The starting design was a nanobody lying against the helices of a helix-turn-helix (HTH) domain from Enterocloster clostridioformis. None of these binders was made or assayed, and every structure and binding effect is a computed prediction.

Target sequence: MQKRQYKILKLLYRSDGFVTVERLAADVQCSLKTIRNDLKQLGSFLEEHGLGKIVSKSNKGVCLMKGKDWDAAKQDIQKAS

Starting nanobody: EVQLVESGGGLVQPGGSLRLSCAASGVTSRPIIMGWFRQAPGKGREFVATHDSIDGIVRTNYADSVKGRFTISRDNAGNSVYLQMNSLRAEDTAVYYCLFVLVDERRGGELAGYWGQGTQVTVSS

Here is the predicted structure of the unmutated complex.
């Protein structure tokens, strides 16, 4: 049973903010190294297909930024410039 | 092998309507995300709409530029996705692509994305 990327995606979808990598590793039942690698692969997949981006912040963990929200963030950046 | 074919594109006057269809073959599992993207000449591919059921809850999402005018839907069998486009404008002119995201059980449950070849929508008076 090897559904790790989908399980991570579901966990990120349910969260309205940042989730620690330790929490993800516990929920998926794997090492921190494995979760970090999976997040990199999942993030690349999402960006490649225009579906979103995984954002990391020190001491907060990771957050899923969906494609719709990513476009809004770009617009806000353009307004501030 | 998963293959997606879009249809329903064409030439339409401003204010008109079109319904795009995307049919999948070779699908062995229910897609977790289905979406529509578009690419106008000289521009990058941009998000239009998605239909997802990732956490068991169905969600639809739309780009702000199409909200209220476009509706994404799927058939009950889950092998087709549709985009109803109403009140079309010149800026909607683009090649429209569908995207299916599946869980590939053969590769340890990795996500796999499949794109169609696109269908042209032209809105011109």
């Amino acid at each position: 049973m090897q559904k790790r990327q989908y399980k991570i995606l579901k966990l990120l979808y349910r969260s309205d903010g940042f989730v620690t990598v330790e929490r993800l590793a516990a929920d998926v039942q794997c090492s921190l190294k494995t979760i970090r690698n999976d997040l990199k692969q999942l993030g690349s997949f999402l960006e490649e297909h225009g579906l979103g981006k995984i954002v990391s912040k020190s001491n907060k963990g990771v957050c899923l930024m969906k494609g719709k929200d990513w476009d809004a963030a770009k617009q806000d950046i353009q307004k501030a410039s | 092998e998963v293959q997606l074919v879009e249809s329903g594109g064409g030439l339409v006057q401003p204010g008109g309507s079109l319904r795009l269809s995307c049919a999948a073959s070779g699908v062995t599992s229910r897609p977790i995300i289905m979406g529509w993207f578009r690419q106008a000449p000289g521009k990058g591919r941009e998000f239009v709409a998605t239909h997802d059921s990732i956490d068991g809850i169905v969600r639809t999402n739309y780009a702000d530029s199409v909200k209220g005018r476009f509706t994404i839907s799927r058939d009950n069998a889950g092998n087709s996705v549709y985009l109803q486009m109403n009140s079309l404008r010149a800026e909607d002119t683009a090649v429209y692509y569908c995207l299916f995201v599946l869980v590939d059980e053969r590769r340890g449950g990795e996500l796999a994305g499949y794109w169609g070849q696109g269908t042209q929508v032209t809105v011109s008076s």

Numbering is sequential along each chain and follows no antibody scheme. The binder's CDR2 lay along the target's Tyr6, Leu9, Lys10, Tyr13 and Arg14. Its CDR1 and CDR3 also leaned on Tyr6 and, with help from framework residues Phe37 and Trp115, covered a largely hydrophobic target patch of Phe45, His49, Gly50 and Leu51. Every replacement below was made in the binder, on the running best of the time.

Round 1 combined p.Asp55Glu in CDR2 with p.Ala112Glu in CDR3. Asp55 had rested against the target's Arg14, while Ala112 only grazed its Phe45. Predicted binding was essentially unchanged, and the start remained the running best. Glu55 formed a salt bridge with Arg14 and packed against Lys10, and Glu112 stayed marginal. A longer acid suits this basic patch, but an exposed salt bridge may repay little more than the cost of displacing water.

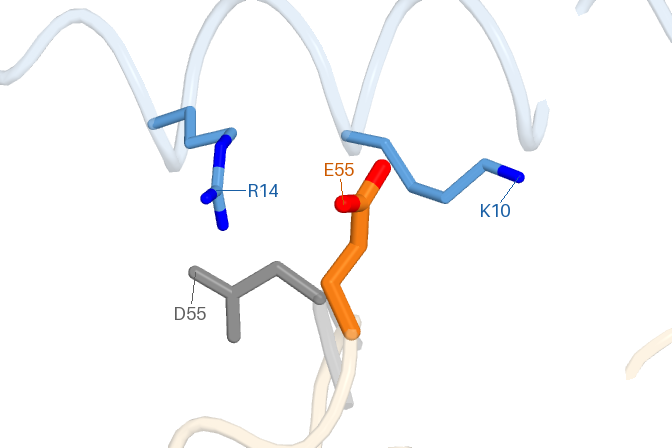
The p.Asp55Glu replacement beside Lys10 and Arg14, with the old side chain gray, the new one orange and target residues blue. Throughout, dashed lines are the polar contacts of just the one model drawn; the discussion ignores those that don't recur across predictions.

Round 2 paired p.Asp55Glu with p.Ile33Glu in CDR1, where the isoleucine had lain against the target's Leu51. The variant was inferior by the score. Glu33 made a salt bridge with the target's Lys66 but gave up Leu51, while Glu55 touched Arg14 and paired with Lys10. Since Glu55 had been tolerated in round 1, trading a hydrophobic contact for a charge at position 33 was the likelier cause.

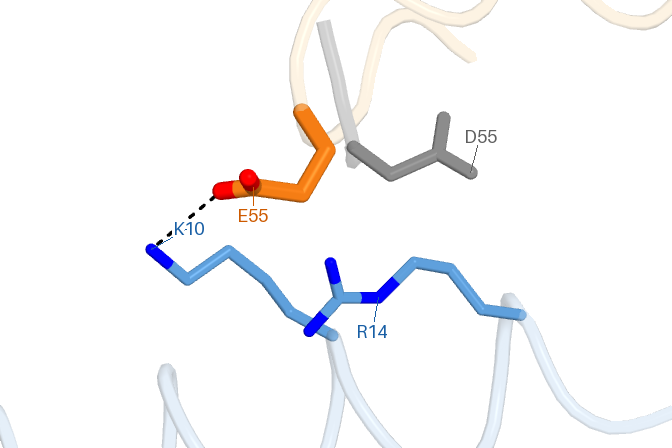
The p.Asp55Glu replacement with target residues Lys10 and Arg14.

Round 3 introduced p.Ile33Tyr, p.Leu99Thr and p.Gly108Tyr. Ile33 and Leu99 had shared the target's Leu51, Leu99 also met His49, and Gly108 brushed Gln2 and Lys3. The result was a predicted loss. Tyr33 kept Leu51 and hydrogen-bonded to the target backbone at Gly50, but Thr99 hardly reached His49 and Tyr108 hardly reached Lys3. The binder shifted, making new contacts with the target's Tyr13 and Glu48 while its Ile54 left Lys10. The shorter, more polar threonine may have left the hydrophobic patch poorly covered.

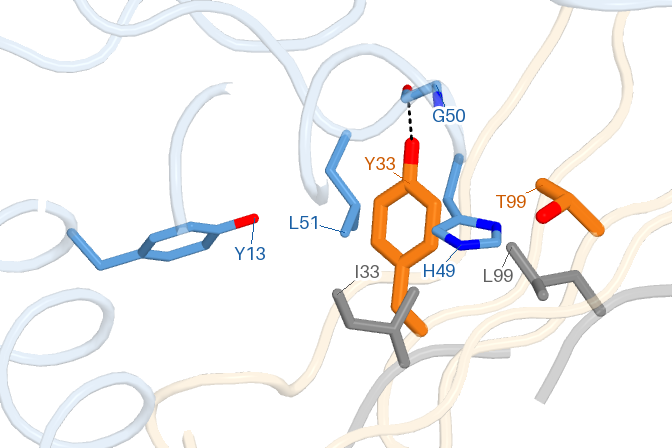
The p.Ile33Tyr and p.Leu99Thr replacements with the target's Tyr13, His49, Gly50 and Leu51.

Round 4 changed two CDR3 glycines, through p.Gly109Tyr and p.Gly113Ser. Gly109 had skimmed the target's Gln2, Lys3 and Tyr6, and Gly113 its Phe45 and His49. Predicted binding was greatly reduced. No reliable pose emerged, so there were no new contacts to read. Glycine permits close approaches and unusual backbone angles, and a bulky ring at 109 may have denied the loop either.

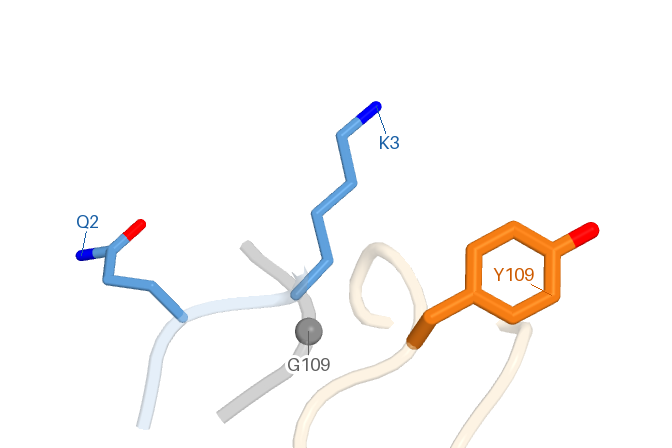
The p.Gly109Tyr replacement near the target's Gln2 and Lys3.

In round 5 came p.Ile32Tyr, p.Val101Ile and p.Glu105Ala. Ile32 had packed against the target's Tyr6 and Val101 against Phe45, with Glu105 just within reach of Lys3. A large predicted loss followed, and the binder could not be placed with confidence. Enlarging two side chains already in contact may have crowded the interface, though the three changes could not be separated.

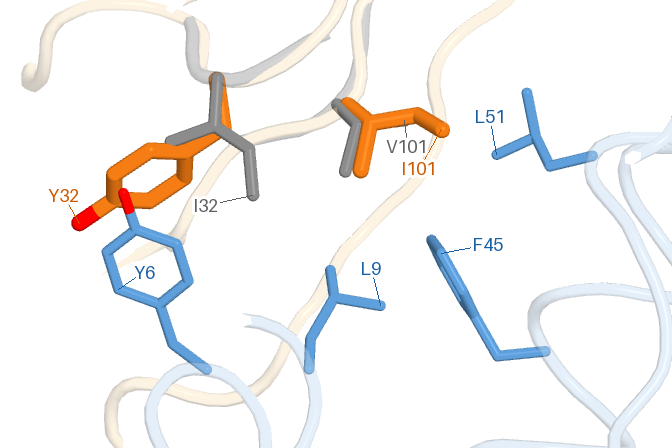
The p.Ile32Tyr and p.Val101Ile replacements, laid onto the earlier pose, with the target's Tyr6, Leu9, Phe45 and Leu51.

Round 6 brought p.Ile54Phe and p.Leu99Arg. Ile54 had nestled among the target's Leu9, Lys10 and Tyr13, its backbone hydrogen-bonded to Tyr6, and Leu99 had covered His49 and Leu51. This pair was far inferior by the score and yielded no dependable pose. A rigid ring might not fit the isoleucine's niche, and arginine would bring charge onto a hydrophobic surface; either could have sufficed.

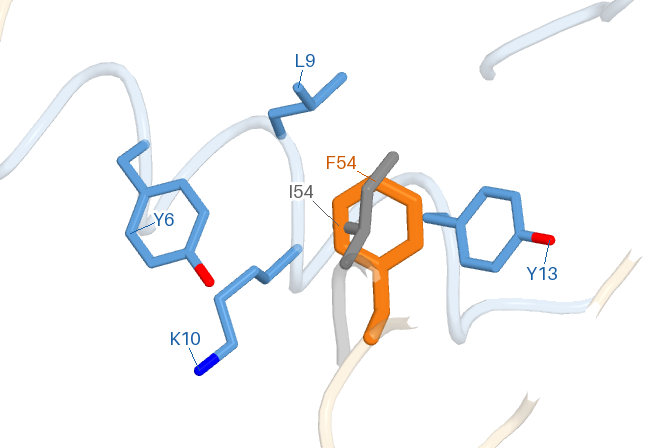
The p.Ile54Phe replacement among target residues Tyr6, Leu9, Lys10 and Tyr13.

The replacements in round 7 were p.Asp55Asn and p.Gly113Tyr, at positions that had met the target's Arg14 and, faintly, its Phe45 and His49. Predicted binding fell steeply, and the docking became uncertain. Asparagine removed a negative charge beside a basic patch, while tyrosine probably needed more room than position 113 offered.

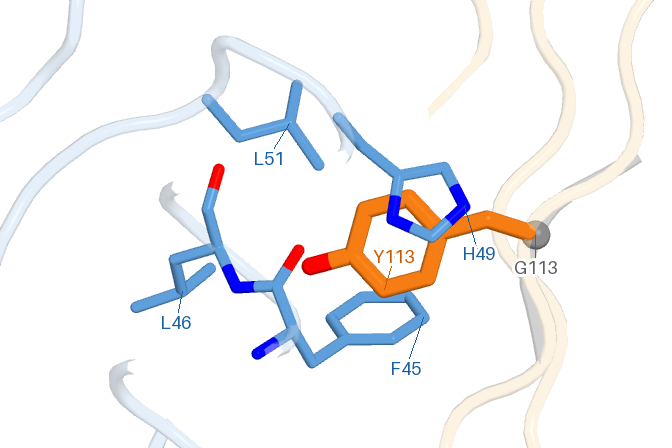
The p.Gly113Tyr replacement, superimposed on the earlier pose, with the target's Phe45, Leu46, His49 and Leu51.

Round 8 tried p.Val101Arg with p.Gly108Asn. The valine had sat on the target's Phe45 and the glycine at the fringe of Gln2 and Lys3. The predicted loss was large, with no trustworthy complex. A long, charged side chain in place of a compact hydrophobic one was a plausible cause, although Asn108 may have contributed.

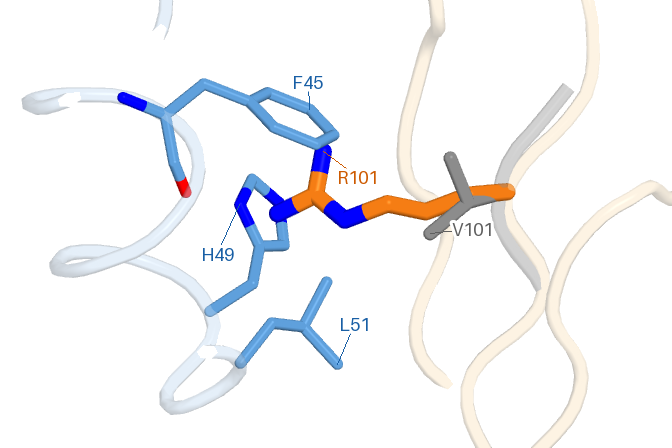
The p.Val101Arg replacement, laid onto the earlier pose, with the target's Phe45, His49 and Leu51.

Round 9 joined p.Ile33Arg, at the contact with the target's Leu51, to p.Gly109Asn, at the light contact with Gln2, Lys3 and Tyr6. Predicted binding was reduced, and the pose was unresolved. Ile33 had now been changed in three losing variants and Gly109 in two, which suggested that both suited their places, though neither had been changed alone.

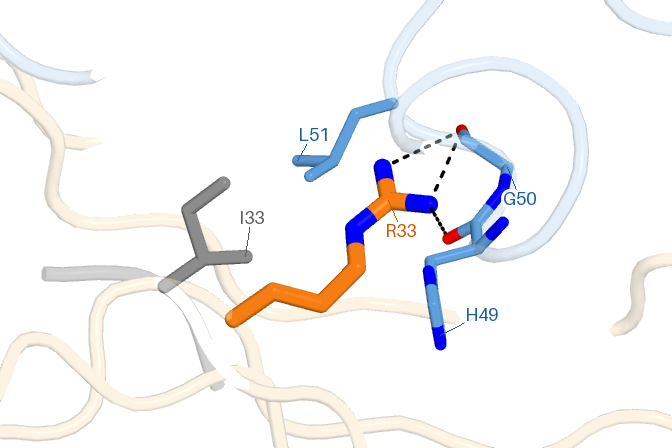
The p.Ile33Arg replacement beside the target's His49, Gly50 and Leu51.

Round 10 altered neighbors, with p.Ala112Tyr and p.Gly113Asn. Both old residues had grazed the target's Phe45, and Gly113 also His49. The variant was markedly inferior by the score and found no convincing pose. As with tyrosine in round 7, asparagine may have been too large for position 113.

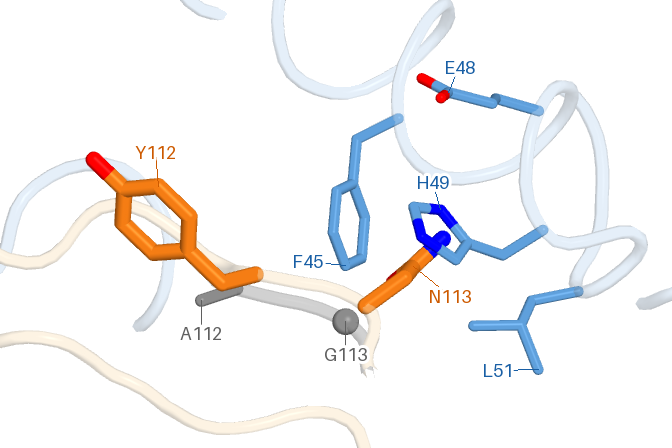
The p.Ala112Tyr and p.Gly113Asn replacements, overlaid on the earlier pose, with the target's Phe45, Glu48, His49 and Leu51.

Round 11 put p.Ala112Tyr together with p.Ser53Arg in CDR2. Ala112 had only skirted the target's Phe45, and Ser53 had no persistent partner. This gave a predicted gain, and both replacements entered the running best. Arg53 just reached the target's Tyr6 and Tyr112 remained peripheral to Phe45, so their own contacts did not explain the result. The binder's Gly109, however, gained a main-chain hydrogen bond with Tyr6, hinting at a better-seated CDR3. The tolerance of Tyr112 also pointed to Asn113 as the trouble in round 10.

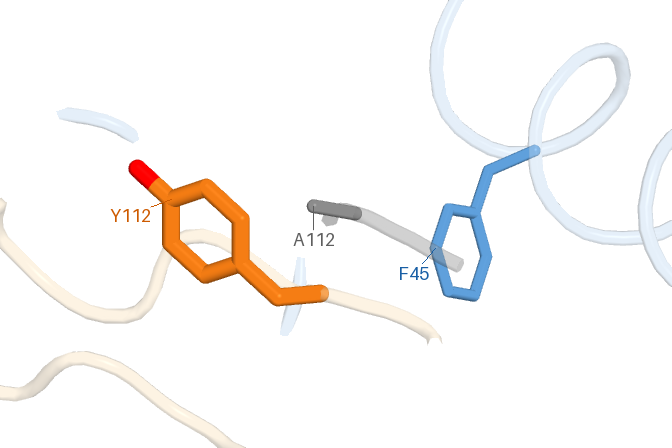
The p.Ala112Tyr replacement next to the target's Phe45.

Round 12 made p.Asp52Gln and p.Glu105Ile. In the new running best, Asp52 packed against and hydrogen-bonded to the target's Tyr13 and formed a salt bridge with Lys66; Glu105 had no regular contact. Predicted binding was sharply reduced, leaving no credible pose. Glutamine is neutral and longer than aspartate, so it probably disturbed that arrangement.

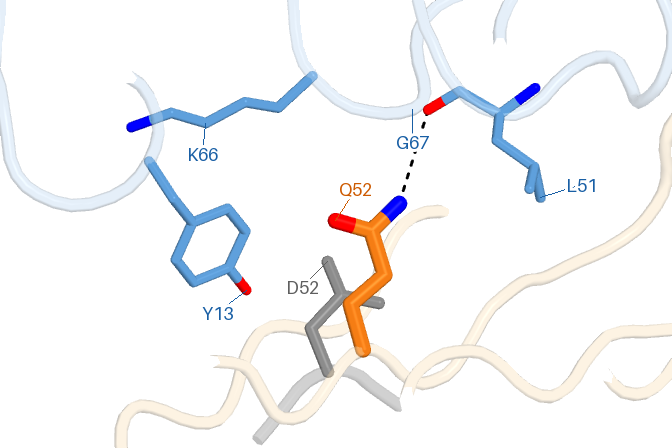
The p.Asp52Gln replacement with the target's Tyr13, Leu51, Lys66 and Gly67.

Round 13 carried p.Val103Pro and p.Glu110Ser, where the valine had leaned on the target's Tyr6 and the glutamate had brushed Gln5. There was a large predicted loss. Pro103 still met Tyr6 and Ser110 had no stable partner, but the binder moved. Its Gly109 lost the bond to Tyr6, Arg59 lost a hydrogen bond to the Tyr13 backbone, and Ile54 left Leu9. Proline restricts the backbone and may have reshaped CDR3.

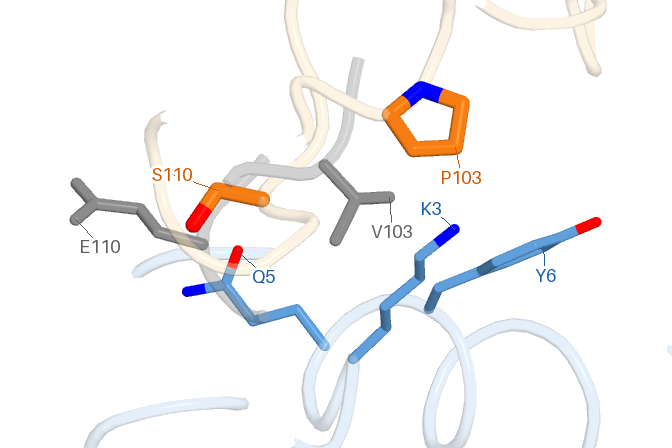
The p.Val103Pro and p.Glu110Ser replacements with the target's Lys3, Gln5 and Tyr6.

Round 14 tested p.Asp52Asn and p.Gly108Asn. Asp52 had engaged the target's Tyr13 and Lys66, and Gly108 had lightly met Gln2, Lys3 and Arg4. The pair proved far inferior by the score. Asn52 preserved both interactions with Tyr13 but lost the salt bridge, Asn108 only grazed Lys3, and the binder's Gly109 lost its bond to Tyr6. Taken with round 12, this suggested that the charge at 52 mattered, although a disturbed CDR3 could also account for it.

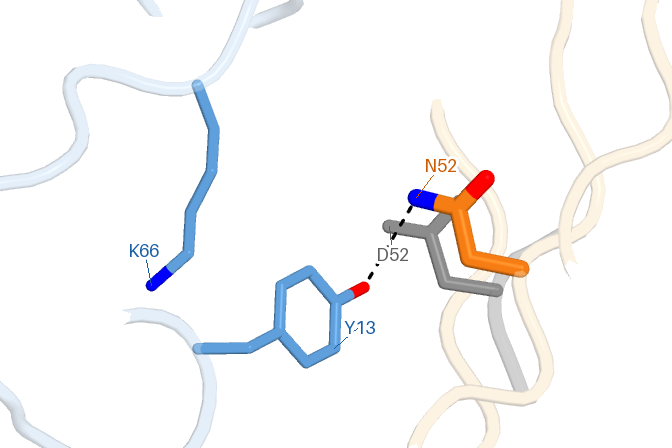
The p.Asp52Asn replacement beside the target's Tyr13 and Lys66.

In round 15 the replacements were p.Ile54Pro and p.Leu111Gly. Ile54 had packed against the target's Leu9, Lys10 and Tyr13; Leu111 had spanned Tyr6 and Phe45, with its backbone bonded to Gln5. Predicted binding dropped heavily and no pose held up. Both changes stripped hydrophobic bulk from well-connected positions, which likely weakened CDR2 and CDR3 at once.

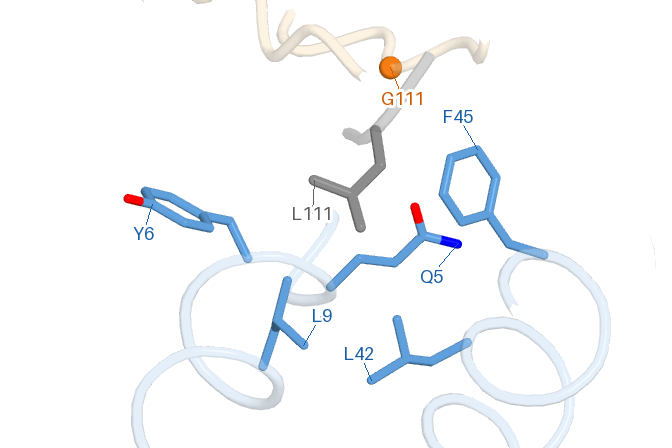
The p.Leu111Gly replacement, laid onto the earlier pose, with the target's Gln5, Tyr6, Leu9, Leu42 and Phe45.

Round 16 applied p.Ile32His and p.Val101Ile, at residues resting on the target's Tyr6 and Phe45, respectively. The outcome was a severe predicted loss, without a secure pose. As in round 5, a ring at 32 came with an extra carbon at 101, so at least one of these sites seemed particular about shape.

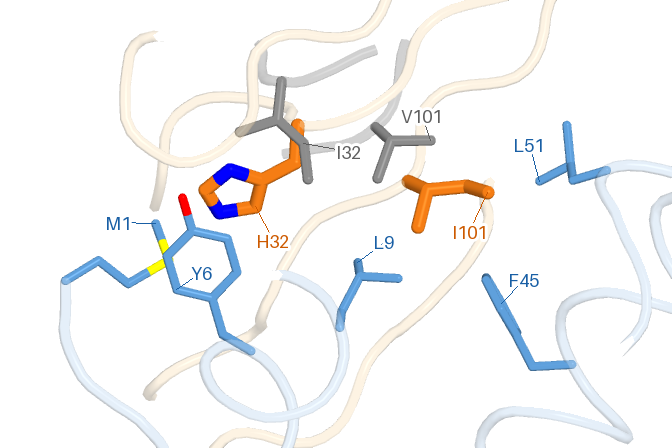
The p.Ile32His and p.Val101Ile replacements with the target's Met1, Tyr6, Leu9, Phe45 and Leu51.

Round 17 combined p.Arg59Tyr and p.Glu110Gln. Arg59 had packed against the target's Tyr13 and hydrogen-bonded to its backbone, while Glu110 had been marginal to Gln5. Predicted binding was improved, and both were carried into the running best. Tyr59 kept the packing without the hydrogen bond, and Gln110 stayed marginal. CDR2 resettled: its Ile54 and Asp55 gained contacts with Tyr6, while Ile54 left Leu9, Asp55 stopped packing on Arg14 and Ile57 left Tyr13. A neutral aromatic may suit Tyr13 better on so basic a surface, where Arg59 had initially sat near Lys66, but neither replacement was isolated.

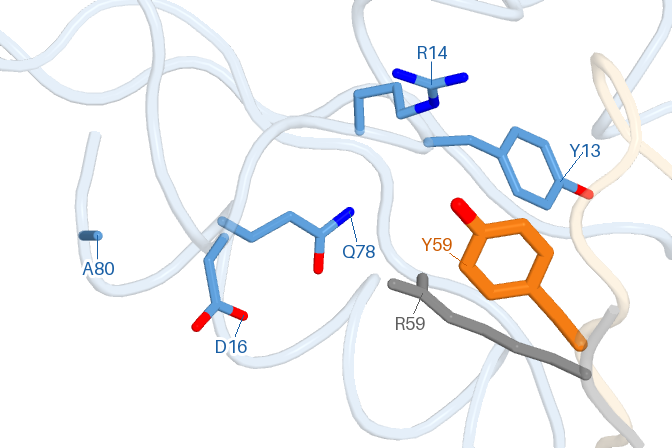
The p.Arg59Tyr replacement with the target's Tyr13, Arg14, Asp16, Gln78 and Ala80.

Round 18 brought together p.Asp55Glu, p.Gly108Arg and p.Gly113Ser. By then Asp55 touched the target's Lys10, formed a salt bridge with Arg14 and bonded through its backbone to Tyr6. Gly108 had a main-chain bond with Arg4, and Gly113 still skimmed Phe45 and His49. The variant was superior by the score and became the running best.

Glu55 paired with Lys10, packed against it and Tyr6, and made backbone hydrogen bonds to Tyr6 and Arg14. Arg108 packed on Gln5 and made main-chain bonds with both Arg4 and Gln5, despite the like charge of Arg4. Ser113 packed on Phe45 and hydrogen-bonded to His49, which shifted suspicion for round 4 toward Tyr109. Elsewhere the binder's Phe37 reached His49 and its Val103 and Arg107 engaged Lys3, while Leu111 lost its bond to Gln5. The gain probably drew on this closer fit of CDR3, though the shares could not be separated.

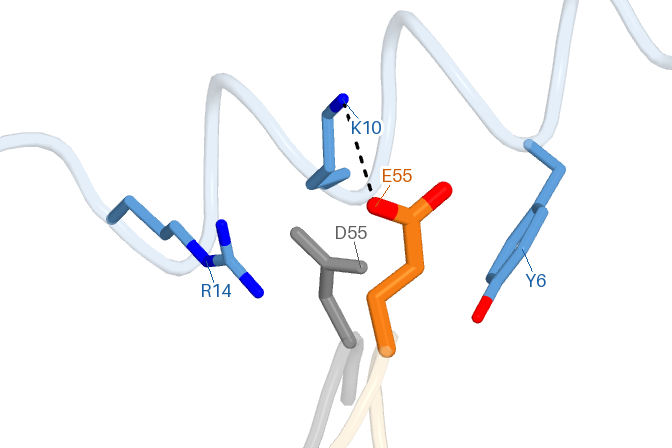
The p.Asp55Glu replacement with target residues Tyr6, Lys10 and Arg14.

The round 18 design was the best overall, far superior to the start by the score and with a confidently modelled interface. It carried p.Ser53Arg, p.Asp55Glu, p.Arg59Tyr, p.Gly108Arg, p.Glu110Gln, p.Ala112Tyr and p.Gly113Ser.

Final nanobody: EVQLVESGGGLVQPGGSLRLSCAASGVTSRPIIMGWFRQAPGKGREFVATHDRIEGIVYTNYADSVKGRFTISRDNAGNSVYLQMNSLRAEDTAVYYCLFVLVDERRRGQLYSYWGQGTQVTVSS

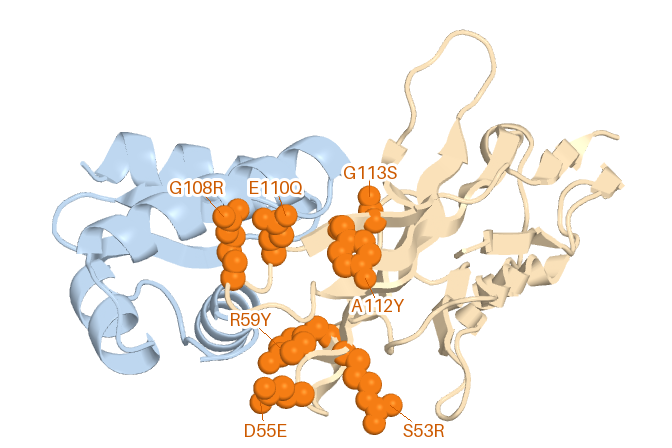
The whole final complex, with the target pale blue, the binder pale orange and side chains that differ from the start shown as orange spheres.

For this target, the predictions favored keeping the binder's aliphatic core: Ile32 and Val103 on Tyr6, Ile54 among Tyr6, Lys10 and Tyr13, Ile33 and Leu99 on Leu51, Val101 on Phe45, and Leu111 against Leu9, Leu42 and Phe45. Framework Phe37 and Trp115 completed the cover over His49. Around that core they favored acids facing the target's lysines, with Asp52 at Lys66 and Glu55 at Lys10, together with an aromatic at 59 against Tyr13 and a small hydrogen-bonding residue at 113 beside His49. They also favored a CDR3 whose residues 106 to 108 paired backbone to backbone with the target's Lys3 to Gln5, with glycine kept at 109.

The changes to avoid, all inferred from replacements made in combination, were charge, extra bulk, proline or truncation in the core, neutralizing the acids at 52 or 55, and side chains larger than serine at 113. The predicted gains came from reworking the rim while the hydrophobic core residues stayed as they were.